Scientist: The target is the bacterial enzyme 2-amino-4-hydroxy-6-hydroxymethyldihydropteridine pyrophosphokinase: MNKVYIAVGSNLGNREHYLHQALERLQGRAGIRLLQKSSVYETEPVGGPPQGKYLNAVWKIETSLRPKPLLELLLSVERGLGRKRGESNAPRTIDLDLLAYGDEIVEEDGLTIPHPRLAEREFVLRPLAEISPAWRHPGLHKTACQLLEQWLEHPSKS

The starting binder is a nanobody, numbered sequentially along its chain: DVQLQESGGGSVQAGGSLTLSCTASGLIKKILFEGWYRQAPGKERELIATIFSDGGTNYKDSVQGRFIITRDNTGDNTKSTVTLQMNRLKPEDTAVYYCNTVDAKTAPETWGQGTRVTVSS

Structure prediction before any mutation:
Amino acid sequence: MNKVYIAVGSNLGNREHYLHQALERLQGRAGIRLLQKSSVYETEPVGGPPQGKYLNAVWKIETSLRPKPLLELLLSVERGLGRKRGESNAPRTIDLDLLAYGDEIVEEDGLTIPHPRLAEREFVLRPLAEISPAWRHPGLHKTACQLLEQWLEHPSKS
Amino acid sequence: DVQLQESGGGSVQAGGSLTLSCTASGLIKKILFEGWYRQAPGKERELIATIFSDGGTNYKDSVQGRFIITRDNTGDNTKSTVTLQMNRLKPEDTAVYYCNTVDAKTAPETWGQGTRVTVSS
């Protein structure tokens, strides 16, 4: 079983409901166990048309699924909750991003682990540092706390 | 190295208010965030309010809009005071309240005795 971090977000409709439904659908899959949830953070949308604020969190799970099957499951849950892909940064019922998969570094078509923008995103770094301050990024060789500290020293970044 | 002391607890009727304080003393390192936790009888300790070094805050849903976390950084690096203003208290807020700090290199090993809050209906 591998320890995995998933970023979750919603800024359309009943945002808390979508977070809850996404988690229920993941936990209903054999071979997935929730280890920890961060607090829920409300954040401003990045780019795109005028839209409502996001609710964001990070979930730590344990899974027997390999990276690609796990990504496919995440995409399936998004579709099942009404996510439509269209214009860039448009409002979404649900976002599920694969942040990290154990200490693996993966770079394949459609799959990059750890997530390439993890260290640039406040709405990922705050909840990640909350639940796993000592987690170490295998490519950057910095902990979640160090990455958040670095981000906070330059607060205009996104 | 860092010692935490919580204060301000007590008994209050539902709808009332209390202000808790957390004073960190000793060699204060680069603190990344500070949090208030609570533990009700028979339950696990839960994080309810966080304040980050940049002043950003976050709250658990059950206290959002009723509790306010603030930090006084007017002193030197030997003391830090974080307060939790608790308004519109409910019986379910009854718990022992603890504070904690996190930095990039160390975390406090010690949870103090906490401060008890009792809210009667």
């Amino acid at each position: 079983m591998n320890k995995v971090y998933i970023a979750v977000g919603s800024n359309l409709g009943n945002r808390e409901h979508y977070l809850h439904q996404a988690l229920e659908r993941l936990q209903g899959r054999a071979g997935i166990r929730l280890l920890q949830k961060s607090s829920v953070y409300e954040t401003e949308p990045v780019g795109g048309p005028p839209q409502g604020k996001y609710l964001n969190a990070v979930w730590k799970i344990e899974t027997s699924l390999r990276p690609k099957p796990l990504l496919e499951l995440l995409l399936s849950v998004e579709r099942g909750l009404g996510r439509k892909r269209g214009e860039s940064n448009a409002p979404r019922t649900i976002d599920l991003d694969l942040l990290a998969y154990g200490d693996e570094i993966v770079e394949e078509d459609g799959l990059t682990i750890p997530h390439p923008r993890l260290a640039e995103r406040e709405f990922v770094l705050r909840p990640l540092a909350e639940i796993s301050p000592a987690w170490r990024h295998p490519g950057l060789h910095k902990t979640a706390c160090q990455l958040l500290e670095q981000w906070l020293e330059h607060p205009s970044k996104s | 190295d860092v010692q935490l002391q919580e204060s301000g607890g007590g008994s209050v009727q539902a709808g009332g208010s209390l202000t808790l304080s957390c004073t960190a003393s000793g060699l204060i390192k680069k603190i990344l965030f500070e949090g208030w936790y609570r533990q009700a009888p028979g339950k696990e300790r839960e994080l309810i309010a966080t304040i980050f070094s940049d002043g950003g805050t976050n709250y658990k849903d059950s206290v959002q809009g009723r509790f306010i976390i603030t930090r006084d950084n007017t002193g030197d690096n030997t003391k830090s005071t974080v307060t939790l203003q608790m308004n519109r208290l409910k019986p379910e807020d009854t718990a022992v309240y603890y504070c904690n700090t996190v930095d990039a290199k160390t975390a406090p090993e010690t949870w103090g005795q906490g401060t008890r809050v009792t809210v009667s209906s």

Where does it sit?

Colleague: On target helices spanning Glu122 to Glu130 and Cys145 to Leu152, beside strand residue Tyr41 and neighbouring loops. All structures and outcomes here are computed, with no experimental check.

Scientist: Binder Ser53 in CDR2 grazes target Leu152, while Glu109 in CDR3 has no steady contact. Does S53K+E109Q improve predicted affinity?

Colleague: Yes, predicted affinity rises, making this the current lead. Lys53 brushes target Glu149 and Leu152, Gln109 stays free, and binder Lys30 loses its salt bridge to Glu149. Added positive charge may suit this acidic surface, though neither replacement is isolated.

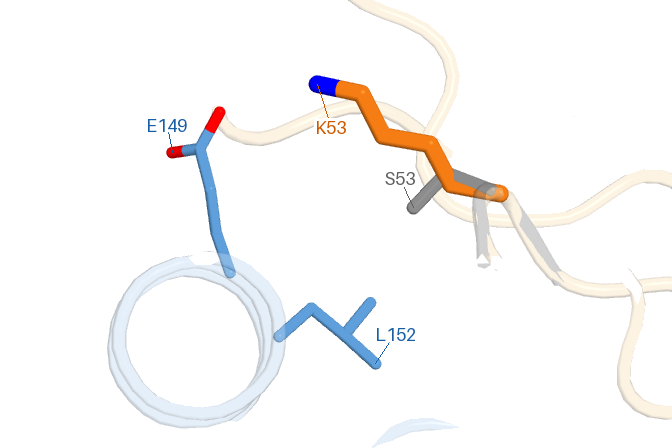
S53K near target Glu149 and Leu152, with the old side chain gray, the new one orange and target residues blue. Dashes in these pictures mark polar contacts in a single prediction; the discussion ignores those that don't recur across predictions.

Scientist: Binder Glu34 in CDR1 has no lasting target contact. Should I expect E34S to change binding?

Colleague: Yes, for the better in the prediction, so it is kept. Ser34 makes no steady contact either; perhaps shedding negative charge helps again.

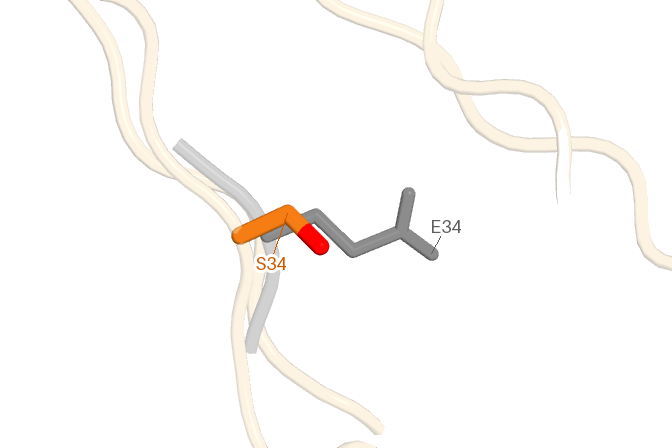
E34S, with no target residue close enough to draw.

Scientist: Binder Lys53 now forms a salt bridge with target Glu149, and Val102 in CDR3 rests on Pro133. Is K53W+V102Y predicted to bind less well?

Colleague: Yes, weaker binding is predicted. Trp53 lies against target Arg126, Leu148 and Leu152, and Tyr102 adds Cys145. Those gains may not repay losing the salt bridge and binder Asn58's hydrogen bond.

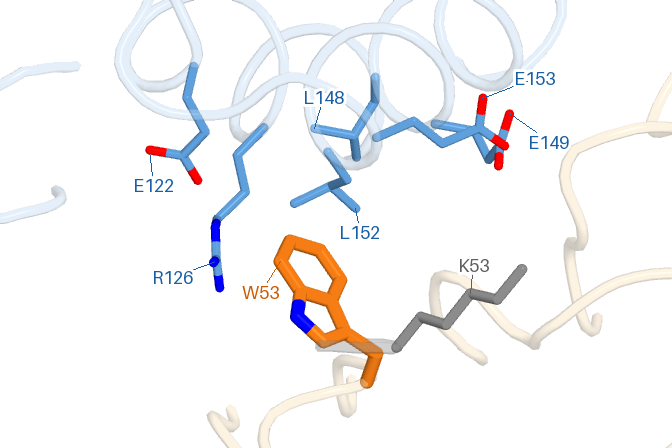
K53W among target Arg126, Leu148, Glu149 and Leu152.

Scientist: Binder Phe33 in CDR1 covers target Ala129 and Glu130; Phe52 in CDR2 meets Tyr41, Arg126 and Leu148. Does F33L+F52Y raise modelled affinity?

Colleague: No, modelled affinity is poorer. Tyr52 keeps that packing and hydrogen-bonds to target Tyr41 and the Arg126 backbone, but Leu33 only grazes Ala129. Lost packing at 33 may outweigh the new bonds.

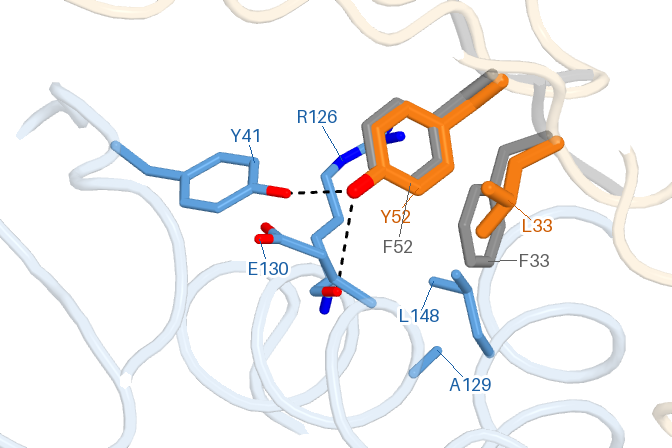
F33L+F52Y beside target Tyr41, Arg126, Ala129, Glu130 and Leu148.

Scientist: Binder Leu32 in CDR1 nestles against target Cys145, Leu148 and Glu149. Is L32F expected to leave binding intact?

Colleague: No, predicted binding is much worse. Phe32 trades Glu149 for target Ala129, which binder Phe33 loses. The larger ring probably crowds its neighbour.

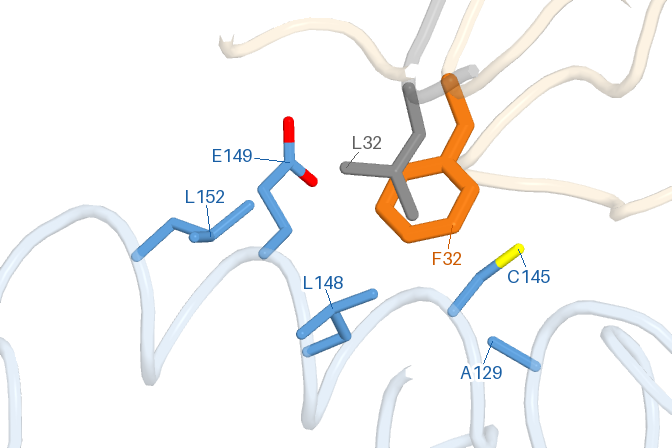
L32F near target Ala129, Cys145, Leu148 and Glu149.

Scientist: Binder Asp54 in CDR2 pairs with target Arg126 and touches Leu152. Is weaker binding predicted for D54Q?

Colleague: Yes, predicted binding is far weaker, and no reliable pose emerges. Neutral glutamine cannot form the salt bridge, suggesting that this charge pair anchors the loop.

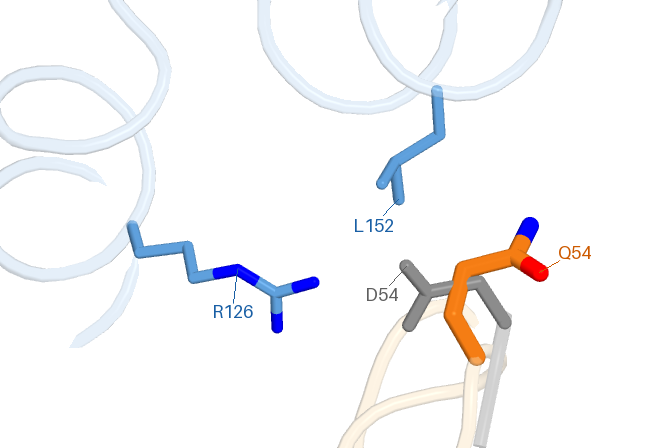
D54Q beside target Arg126 and Leu152.

Scientist: Binder Phe52 sits against target Tyr41, Arg126 and Leu148, while Ala104 in CDR3 skims Cys145, Gln146 and Glu149. Does F52M+A104M give better computed affinity?

Colleague: No, computed affinity is far poorer, with no trustworthy placement. Losing the flat ring at 52 or adding bulk at 104 could be responsible.

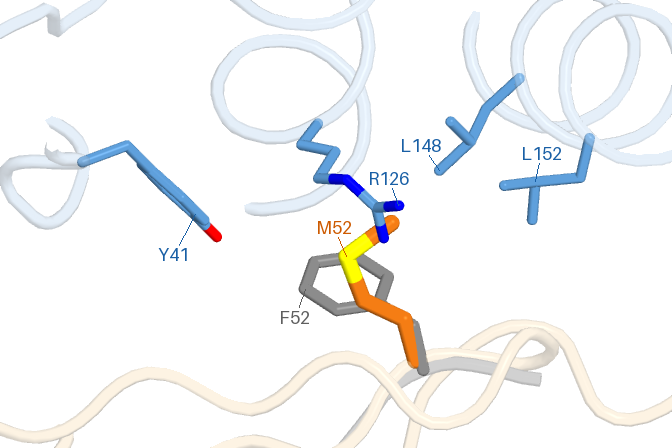
F52M laid onto the earlier pose, near target Tyr41, Arg126, Leu148 and Leu152.

Scientist: Binder Asn58 in CDR2 hydrogen-bonds to the target's Val40 backbone and leans on Tyr41. Should I expect N58G to change binding?

Colleague: Predicted binding stays about the same, and the current lead stands. Gly58 hardly reaches the target, but binder Thr50 gains a hydrogen bond to target Glu130, which may compensate.

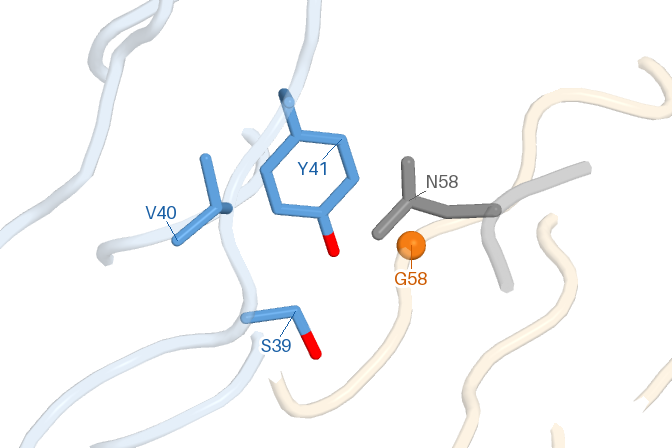
N58G near target Ser39, Val40 and Tyr41.

Scientist: Binder Leu32 contacts target Cys145, Leu148 and Glu149, and Lys53 pairs with Glu149. Would L32G+K53R be expected to bind less well?

Colleague: Yes, far weaker binding is predicted, without a dependable pose. Arginine preserves the charge, so I suspect the hydrophobic packing that glycine removes, though the two come together.

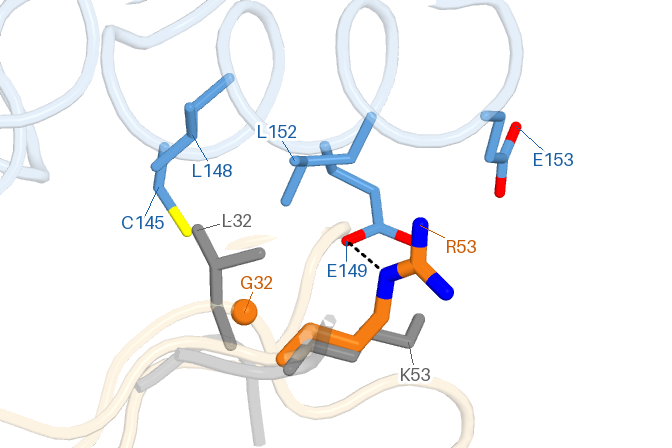
L32G+K53R near target Cys145, Leu148, Glu149 and Leu152.

Scientist: Neither binder Gly56 in CDR2 nor Lys105 in CDR3 touches the target steadily. Does G56L+K105R improve predicted affinity?

Colleague: Yes, modelled affinity is better, and this becomes the current lead. Leu56 settles against target Arg126, while Arg105 has no steady contact here. Covering the hydrocarbon stem of Arg126 could help, but either replacement may contribute.

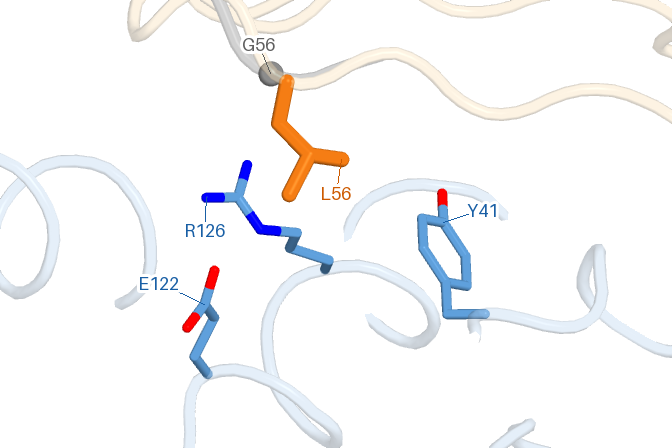
G56L near target Tyr41, Glu122 and Arg126.

Scientist: Binder Phe33 rests on target Ala129 and Glu130, and Asn58 engages Val40 and Tyr41. Should I expect F33Y+N58P to leave binding intact?

Colleague: No, it is predicted to worsen greatly. Tyr33 adds hydrogen bonds to the target's Ala129 and Glu130 backbone, while Pro58 touches Ser39 and Tyr41 but loses the Val40 bond. Since glycine tolerates that loss, proline's rigidity or the cost of burying a hydroxyl seems likelier.

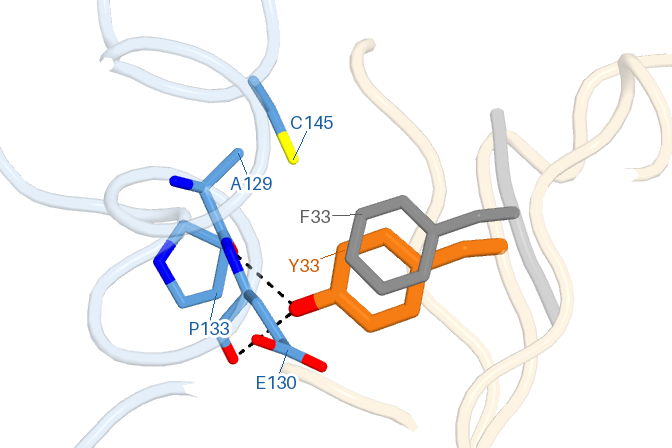
F33Y near target Ala129, Glu130, Pro133 and Cys145.

Scientist: Binder Phe33 still meets target Ala129 and Glu130, and Phe52 meets Tyr41, Arg126 and Leu148. Is F33L+F52M predicted to bind more weakly?

Colleague: Yes, far weaker binding is expected. Leu33 only brushes its partners, and Met52 loses target Tyr41. Both smaller side chains probably fill the site less well than rings do.

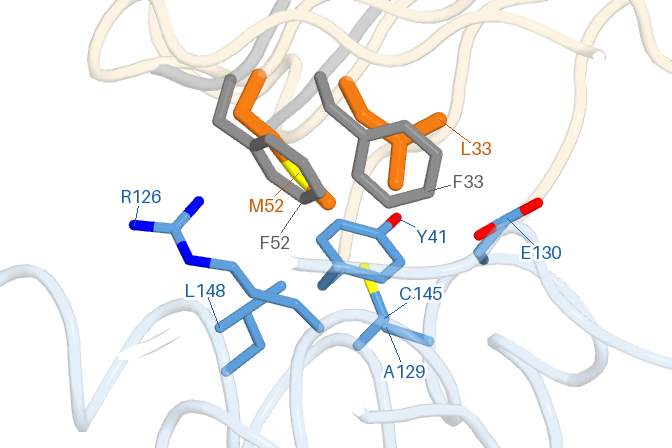
F33L+F52M near target Tyr41, Arg126, Ala129, Glu130 and Leu148.

Scientist: Binder Phe52 and Leu56 both lie against target Arg126, with Phe52 also on Tyr41 and Leu148. Does F52R+L56T increase modelled affinity?

Colleague: No, predicted affinity falls sharply and the pose shifts. Arg52 retains only target Tyr41, Thr56 loses contact, and binder Leu32 leaves Cys145 and Glu149. Repulsion between Arg52 and target Arg126 is a plausible cause.

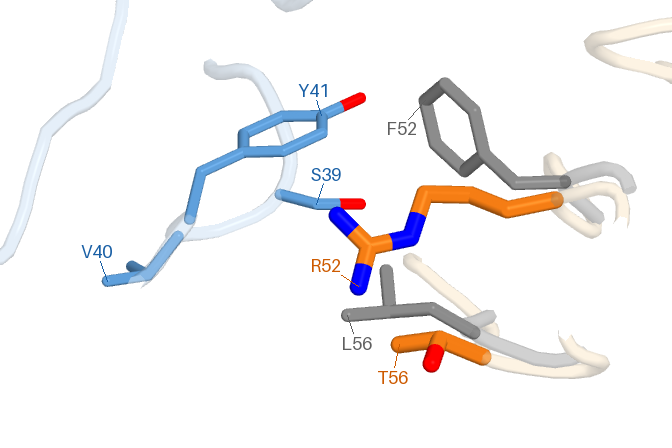
F52R+L56T near target Ser39, Val40 and Tyr41, with the old binder laid onto the new pose.

Scientist: Binder Leu56 touches target Arg126, and Asn58 contacts Val40 and Tyr41. Should I expect L56V+N58F to alter binding?

Colleague: Yes, for the worse, as modelled. Val56 still reaches Arg126, but Phe58 exchanges both contacts for target Ser39. The ring may be too bulky there.

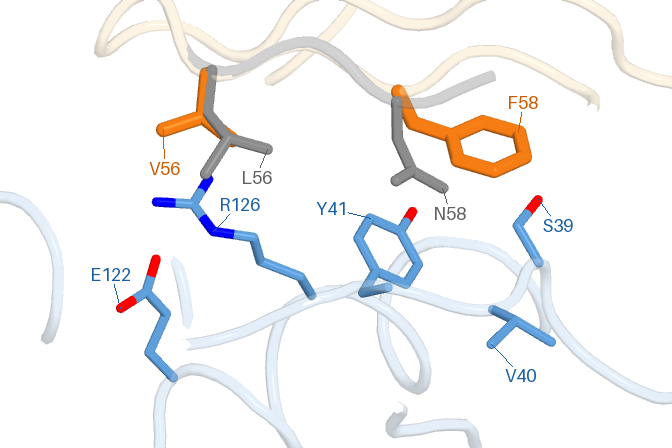
L56V+N58F near target Ser39, Val40, Tyr41 and Arg126.

Scientist: In the current lead, binder Lys30 in CDR1 again pairs with target Glu149, while Pro108 in CDR3 has no steady contact. Would K30R+P108E be predicted to bind less well?

Colleague: No, better binding is predicted, so both are carried forward. Neither new residue touches the target steadily, and the contacts don't explain the gain.

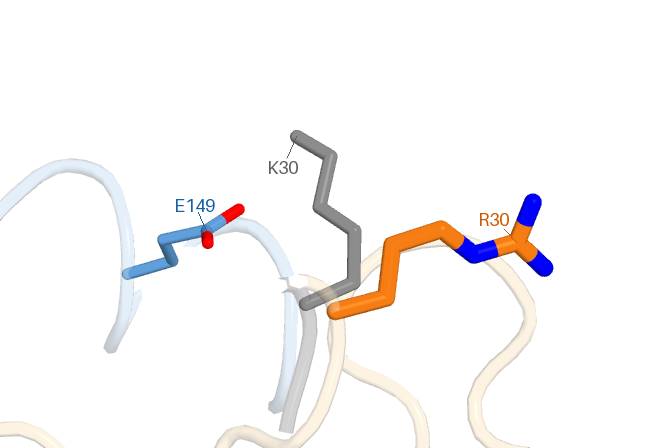
K30R with target Glu149.

Scientist: Binder Leu56 rests on target Arg126, and Ala104 on Glu149. Does L56A+A104S give better predicted affinity?

Colleague: No, computed affinity is about equal, so the current lead stays. Ala56 only skims Arg126, while Ser104 hydrogen-bonds to Glu149. The effects may cancel, or both may be small.

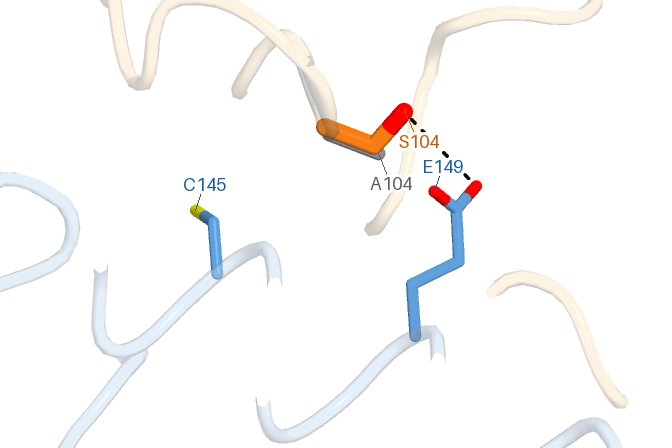
A104S near target Cys145 and Glu149.

Scientist: Binder Phe33 sits on target Ala129 and Glu130, and Val102 on Pro133. Is F33W+V102E expected to change binding?

Colleague: Yes, much for the worse in the prediction. Trp33 makes only glancing contact, Glu102 meets target Pro133 and Cys145, and binder Gln109 loses the contact it has by now with Pro133. An oversized ring or a charge on a nonpolar patch could explain it.

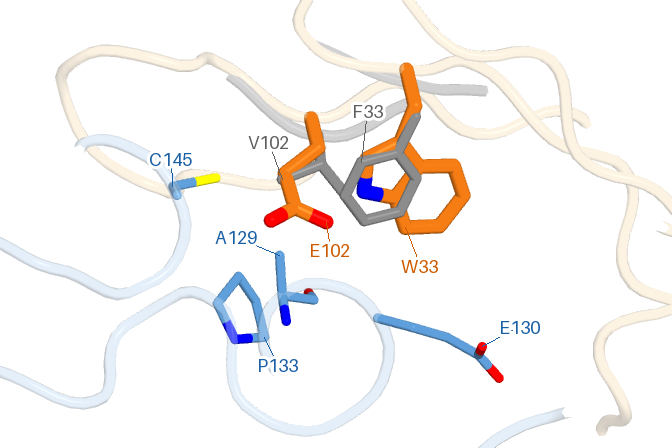
F33W+V102E near target Ala129, Glu130, Pro133 and Cys145.

Scientist: Which design is best overall?

Colleague: The one carrying K30R+E34S+S53K+G56L+K105R+P108E+E109Q, predicted to bind far better than the start, with a confident interface: DVQLQESGGGSVQAGGSLTLSCTASGLIKRILFSGWYRQAPGKERELIATIFKDGLTNYKDSVQGRFIITRDNTGDNTKSTVTLQMNRLKPEDTAVYYCNTVDARTAEQTWGQGTRVTVSS

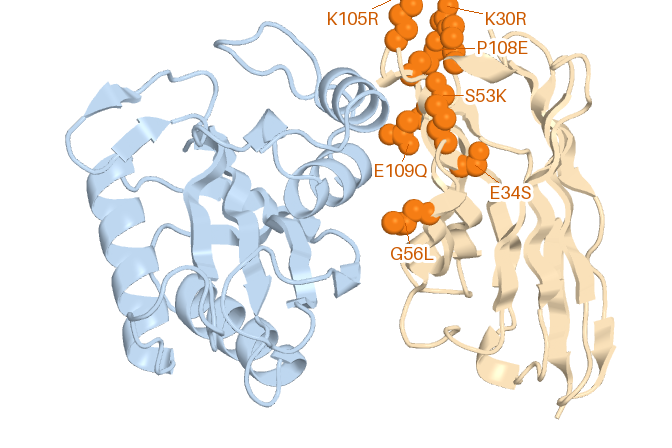
The final complex, with the target pale blue, the binder pale orange and side chains that differ from the start as orange spheres.

Scientist: What does this target want from a binder?

Colleague: The predictions favor a closely fitted hydrophobic core: binder Leu32 on target Cys145 and Leu148, Phe33 on Ala129 and Glu130, and Phe52 on Tyr41, Arg126 and Leu148. Around it, they favor an acid at binder position 54 for target Arg126 and a lysine at 53 for Glu149. Binder Val102, Ala107 and Gln109 cover target Pro133, while 56, 58 and 104 tolerate some small side chains.

They disfavor resizing Leu32 or neutralizing Asp54. On the evidence of paired replacements, they also disfavor exchanging either phenylalanine, placing proline or a bulky ring at 58, and putting positive charge at 52. Extra hydrogen bonds do not rescue the variants that alter this core.